A protein surface crowded with charges of both signs poses an awkward problem: a side chain placed to pair with one charge may be repelled by its neighbour. The target here, a DUF6584 family protein from Chryseobacterium, presented such a site, with lysines, carboxylates and a few aromatic rings spread over helices and loops. The binder was a nanobody.

Target sequence: MGTIFYRIEKDLKAGRKKKACDRLRNLINEFPDDLSLRDKLAQIYYDSGFKDEAGKFWILSEPQNFEMKEAIEMYRNSLSYSGNAILKDIVFRGDKTQLSEYAKNILKQLETDSFKKTKHIPDFKRKQREKGN

Starting nanobody: QVQLVESGGGLVQVGGSLRLSCVVSGSIFSESEIGWYRQAPGKRREMVADIQPGDKEFYAGSVKGRFTISRDNAKKTSYLQMNNVKPEDTGVYYCRLANVDEYWGQGTQVTVSS

Modelled complex:
Amino acid sequence: MGTIFYRIEKDLKAGRKKKACDRLRNLINEFPDDLSLRDKLAQIYYDSGFKDEAGKFWILSEPQNFEMKEAIEMYRNSLSYSGNAILKDIVFRGDKTQLSEYAKNILKQLETDSFKKTKHIPDFKRKQREKGN
Amino acid sequence: QVQLVESGGGLVQVGGSLRLSCVVSGSIFSESEIGWYRQAPGKRREMVADIQPGDKEFYAGSVKGRFTISRDNAKKTSYLQMNNVKPEDTGVYYCRLANVDEYWGQGTQVTVSS
Repeated sequence: MGTIFYRIEKDLKAGRKKKACDRLRNLINEFPDDLSLRDKLAQIYYDSGFKDEAGKFWILSEPQNFEMKEAIEMYRNSLSYSGNAILKDIVFRGDKTQLSEYAKNILKQLETDSFKKTKHIPDFKRKQREKGN
Repeated sequence: QVQLVESGGGLVQVGGSLRLSCVVSGSIFSESEIGWYRQAPGKRREMVADIQPGDKEFYAGSVKGRFTISRDNAKKTSYLQMNNVKPEDTGVYYCRLANVDEYWGQGTQVTVSS
């Protein structure tokens, strides 16, 4: 874990943003419940001018500044504020019980909107939990 | 049932001031995020200002220093004070309330004229 973060920082310092993003995406797949990984990837996208993509990876994070809040709202707007579309795009596969109350509330808001408009709530949680605990 | 009713829109001269109100019924107002958004013809809806349950405020750069968001929990009302308005502030202003659910008002028109 510590070694991979060192490699990510090394790649960023060397200007290898794509490699750093690829490493973060792999970590997010392995640890979908760890929102700090999404926060780091979002920051790289934001710094690169991809505000909508940054908003996608920040959407479950409590905004700490206007930068985050703006990016999240740009992302939501890009999908017409549709809970169904957003859920299908972010494809959260983690265990919701491991999330902060803020993140749980955001997911609940998206699910409520999705059900209200489509009578459906997308479910992407894998049936088999990852090995290792 | 949750309802949001915006009011206070209208015609305002450049450099003038206008105060928008959003009255909320049927929800736990004090624990909700309240946002103000606007949409000009042919443009995407954009966030103007936002106030969190803990009262932290966020402003779009285009309105920072000119607009102030506030709320009165006892009256279940949010206000958007618009000062030194500009032609680019013209649009329909929407109130948004979010907690476990998300709600929008129907909007109020603001038109800035010279």

All structures and outcomes described here were computed by a predictive model rather than measured. Residues are numbered sequentially along each chain, not by an antibody convention.

In the starting complex, the binder's CDR2 residue F58 and framework residues M47 and A60 gathered around target F66, while binder E33 and D50 met target K69. CDR3 reached toward target R76 and Q109. Each variant was made from, and compared with, the best design so far, called the baseline.

The E102V variant was predicted to bind more tightly than the baseline. In CDR3, the glutamate had formed a salt bridge with target R76, whereas valine rested against target Y81. An exposed ion pair competes with water, so a nonpolar contact with the ring may have been worth more. The edit was carried forward.

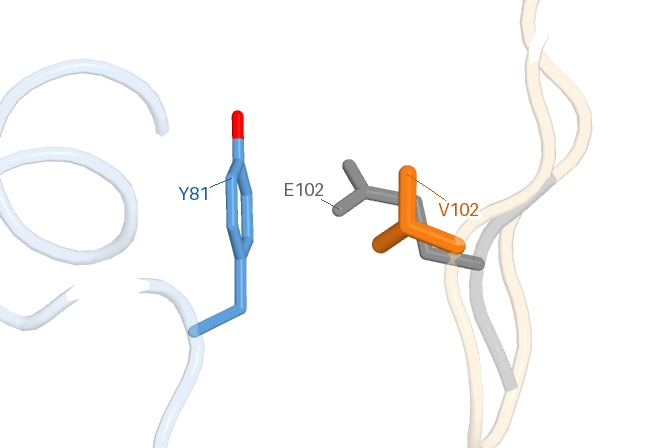
E102V beside target Y81, with the old binder laid onto the new pose, the old side chain gray, the new one orange and the target residue blue. Here and below, any dashes link polar atoms that lie close in one sampled model; some don't hold up in repeat predictions, and the text doesn't count them.

Introducing Y59W+V102I decreased the predicted affinity. Binder position 59, in CDR2, only grazed target F66 with either ring. Isoleucine at 102 exchanged valine's packing against target Y81 for glancing contacts with R76, Y81 and Q109. The larger side chain may have fitted less well, although the two edits were not separated. Neither was kept.

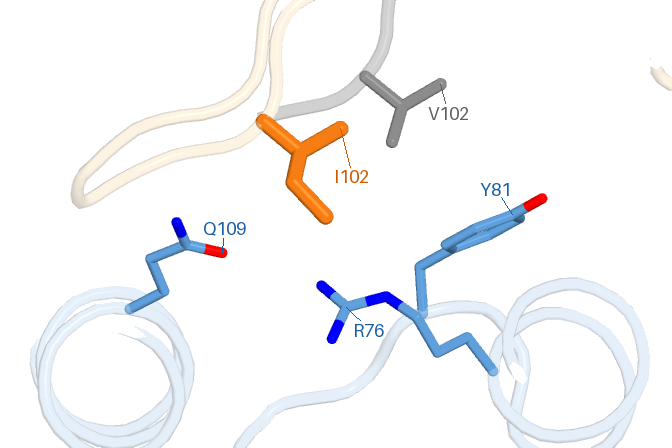
V102I with target R76, Y81 and Q109.

Between the baseline and the F58L variant, the better predicted binder was the baseline. Phenylalanine had lain against target P63, N65 and F66; leucine met N65 and K69 instead. Binder Q52 and K56 gained contacts with the target loop, but M47 lost its contact with target E73. A broad, flat ring apparently suited this patch better than a branched chain.

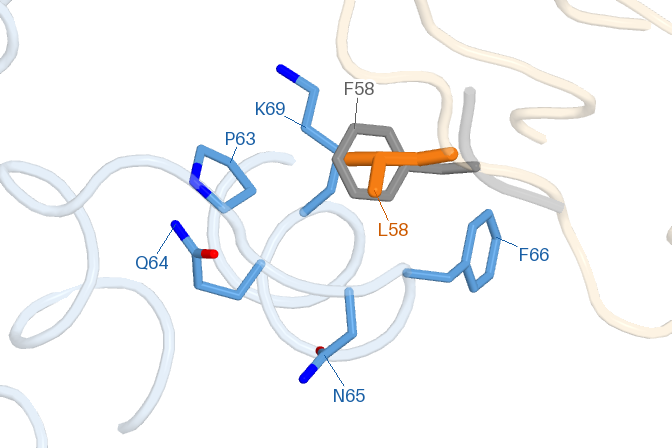
F58L with target P63, Q64, N65, F66 and K69.

With D50S, the complex was expected to form less readily. This CDR2 aspartate had pressed against target K69, which serine hardly reached. Losing both the contact and a negative charge near the lysine was the likely cost, and D50 stayed.

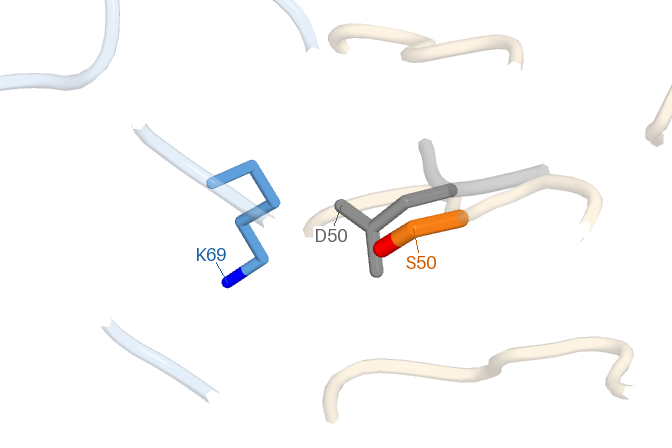
D50S beside target K69.

The K56E+R96T variant was predicted to bind far more loosely than the baseline. Binder K56, in CDR2, had only brushed target P63 and Q64, while R96, in CDR3, had formed a salt bridge with target E73. The variant could not be placed on the target with confidence, so its contacts were unknown. Removal of the bridge was a plausible cause, but the charge reversal at 56 could also have contributed.

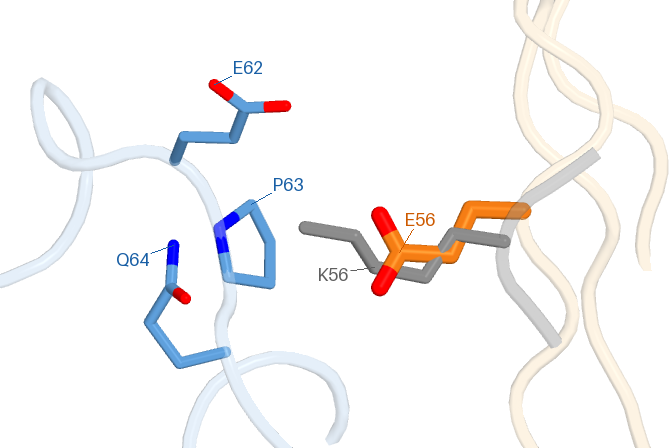
K56E with target E62, P63 and Q64.

Introducing D101E left the predicted affinity about unchanged. Either acid at this CDR3 position paired with target K116 while lying near the like charge of target D113. Glutamate added some packing against the lysine, but the balance of charges was much the same, and the baseline kept its aspartate.

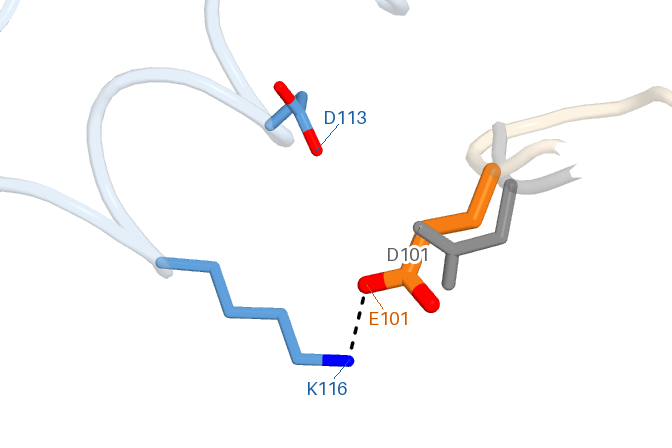
D101E with target D113 and K116.

Of the baseline and the Y59R variant, neither emerged as the better predicted binder. Arginine, like tyrosine and tryptophan before it, made only marginal contact with target F66. This CDR2 side chain seemed too peripheral for a new charge to matter, and Y59 was retained.

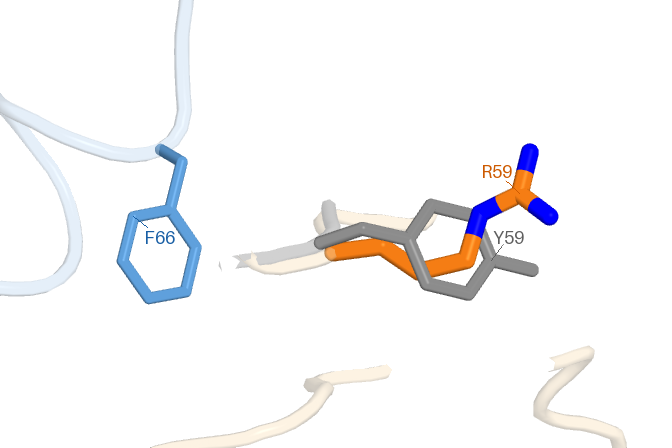
Y59R beside target F66.

After the R96Y edit, the modelled complex formed far less readily. Tyrosine could not reproduce the arginine's salt bridge with target E73, and no reliable binding arrangement emerged. Because this edit stood alone, it showed that replacing binder R96 was enough for a large loss, probably through the missing charge, though a poor fit of the ring was also possible.

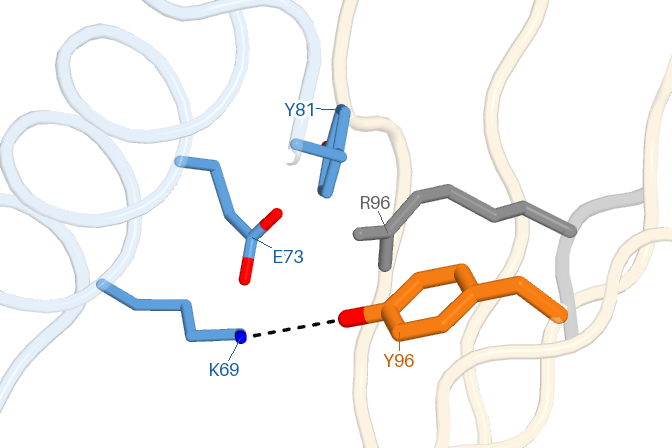
R96Y with target K69, E73 and Y81.

Introducing D50E+R96V sharply decreased the predicted affinity. The edits lengthened the acid beside target K69 and again removed the partner of target E73, leaving the binder's position uncertain. The share due to D50E could not be judged. Threonine, tyrosine and valine at 96 differed widely in shape, however, and their common lack of positive charge offered the simplest explanation.

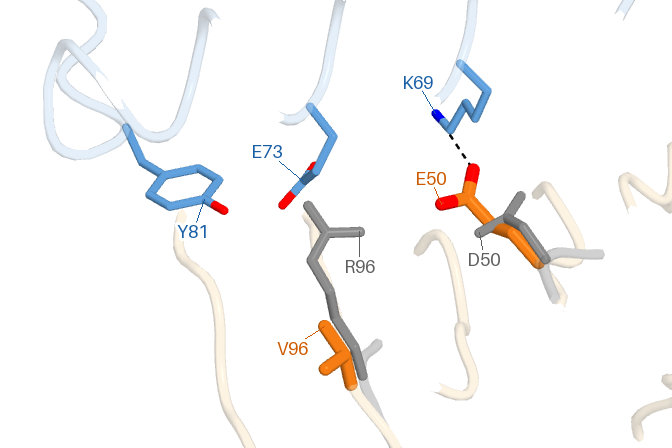
D50E+R96V with target K69, E73 and Y81.

The E33G+N99E variant was predicted to bind on a par with the baseline. Glycine in CDR1 gave up the salt bridge to target K69 and made no lasting contact. In CDR3, asparagine had skimmed target Q109, and glutamate skimmed both R76 and Q109. Either the bridge from E33 was worth little, or the second edit offset its loss. The pair was not adopted.

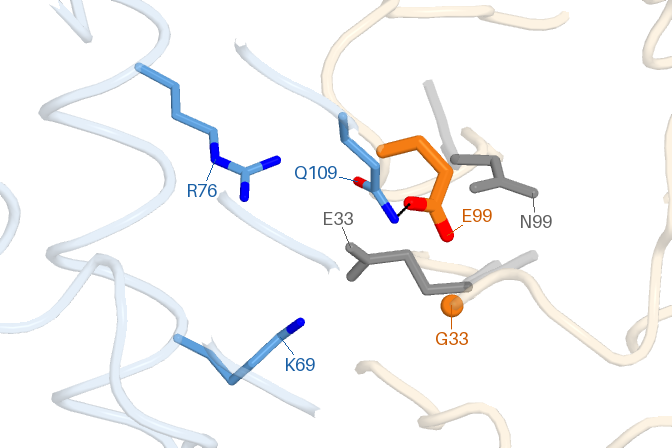
E33G+N99E with target K69, R76 and Q109.

Between the baseline and the E33D variant, the better predicted binder was the variant. Aspartate preserved the salt bridge with target K69 using a chain shorter by one methylene, and binder M47 gained a contact with target E70. The shorter acid may have lost less freedom on pairing, or let the neighbouring surfaces settle closer. D33 joined V102 in the baseline.

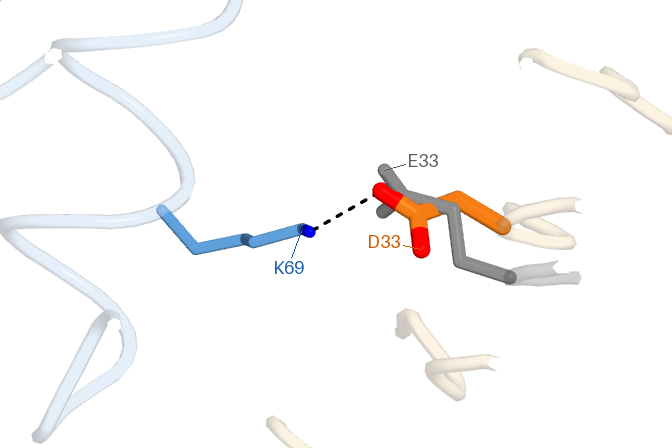
E33D beside target K69.

With F58H, the complex was expected to form far less readily. In this baseline, the phenylalanine spanned target P63, N65, F66 and K69, whereas the histidine variant had no trustworthy placement. Histidine is aromatic but smaller and more polar, which suggested that a ring alone was insufficient and that the patch needed hydrophobic surface.

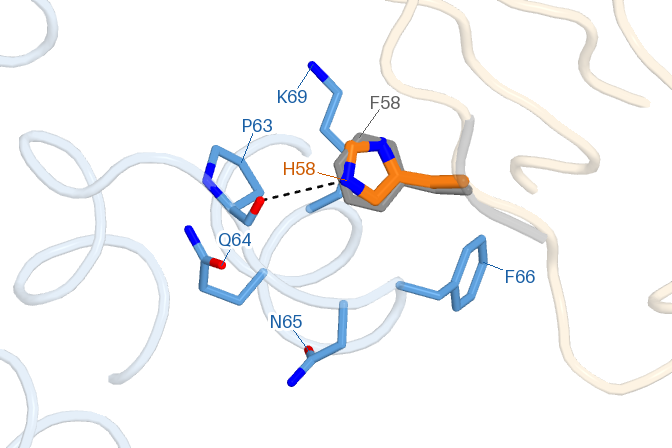
F58H with target P63, Q64, N65, F66 and K69.

The D33P variant was predicted to bind more loosely than the baseline. Its salt bridge with target K69 gave way to a faint contact, and binder M47 no longer lay against target E70. Since glycine had been tolerated here alongside N99E, lost charge might not have been the whole explanation. Proline may also have constrained CDR1 or undone the fit gained with aspartate, which was retained.

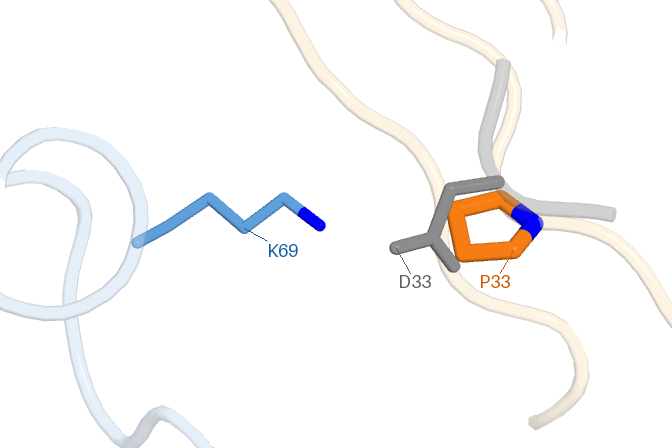
D33P beside target K69.

Introducing F58Q greatly decreased the predicted affinity. A flexible, polar amide replaced the ring that had covered target P63, N65, F66 and K69, and the model found no convincing way to seat the binder. Nonpolar leucine had cost less than either histidine or glutamine, consistent with a need for hydrophobicity first and for the shape of phenylalanine second.

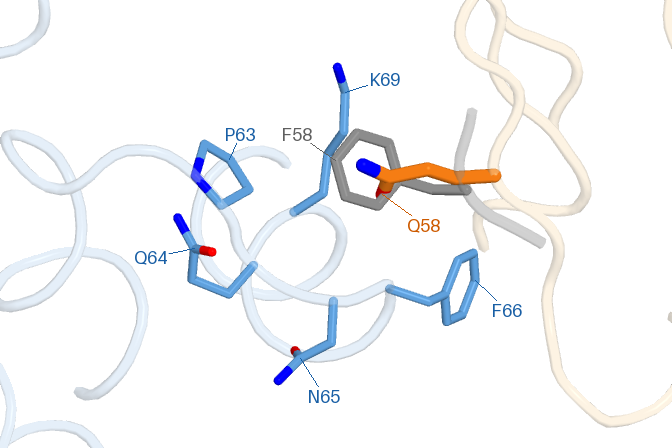
F58Q with target P63, Q64, N65, F66 and K69.

Of the baseline and the Q52E+V100Y variant, the variant was the better predicted binder. In CDR2, glutamine had only lightly touched the target, whereas glutamate lay against target K69 and formed a salt bridge with it. In CDR3, valine had contacted target D113; tyrosine spread across Q109, T112 and D113 and made a backbone hydrogen bond to target K117.

The surroundings shifted as well. Binder A98 came against target Y81, M47 lost its contact with target K69, and D101 left target K116 and the repulsion of D113, pairing with K117 in the new complex. The added ion pair and the broader packing were both plausible gains, but neither edit was tested alone. Both were carried forward.

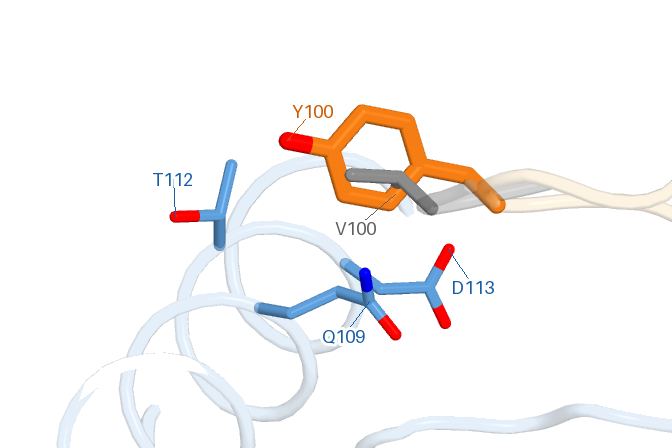
V100Y with target Q109, T112 and D113.

After the D101F edit, the modelled complex formed far less readily. Phenylalanine lay against target T112, D113 and K116 but sacrificed the salt bridge with K117. Elsewhere, binder M47 and A98 lost their respective contacts with target E70 and Y81, while binder E52 and R96 came near the like charges of target E62 and R76. The new packing seemingly could not replace an acid beside these lysines, and D101 stayed.

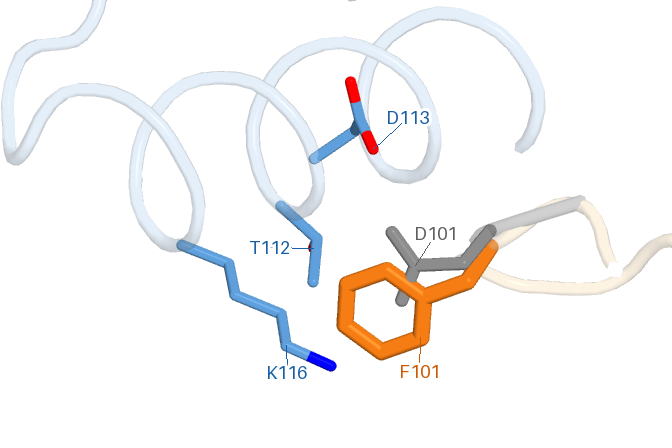
D101F with target T112, D113 and K116, the old binder laid onto the new pose.

The best design overall therefore carried E33D+Q52E+V100Y+E102V. It was predicted to bind far better than the starting nanobody, and its interface was modelled with confidence.

Final nanobody: QVQLVESGGGLVQVGGSLRLSCVVSGSIFSESDIGWYRQAPGKRREMVADIEPGDKEFYAGSVKGRFTISRDNAKKTSYLQMNNVKPEDTGVYYCRLANYDVYWGQGTQVTVSS

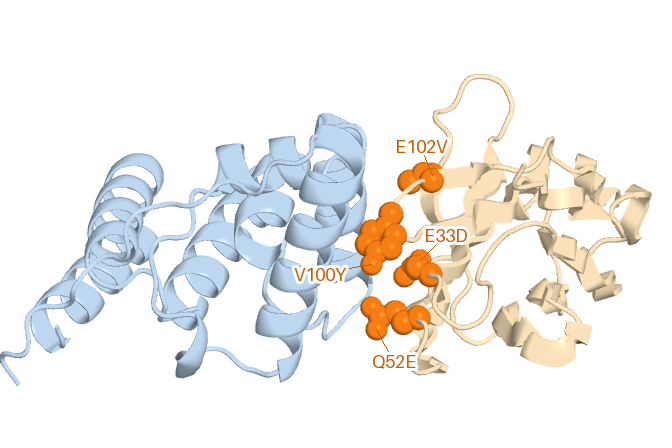
The whole final complex, with the target pale blue, the binder pale orange and the side chains that differ from the start as orange spheres.

Taken together, the predictions favored a binder with a hydrophobic anchor and charges matched locally to the target. The anchor was phenylalanine at 58, covering target P63, N65, F66 and K69, with binder M47 and A60 alongside. Arginine at 96 answered target E73. Acids at binder positions 33, 50 and 52 all formed salt bridges with target K69 in the final complex, with aspartate preferred to glutamate at 33. In CDR3, the predictions favored a compact valine at 102 against target Y81 and an acid at 101 near target K116 and K117. Tyrosine at 100, lying along the target helix from Q109 to D113, was favored jointly with E52.

The edits to avoid, by the same predictions, were smaller or more polar residues at binder position 58, uncharged replacements for R96 and phenylalanine in place of the acid at 101. Serine at 50, proline at 33 and the Y59W+V102I pair carried lesser but clear costs. Trading a salt bridge for nonpolar contact was favored beside the ring of target Y81 and strongly disfavored beside the target's lysines K116 and K117.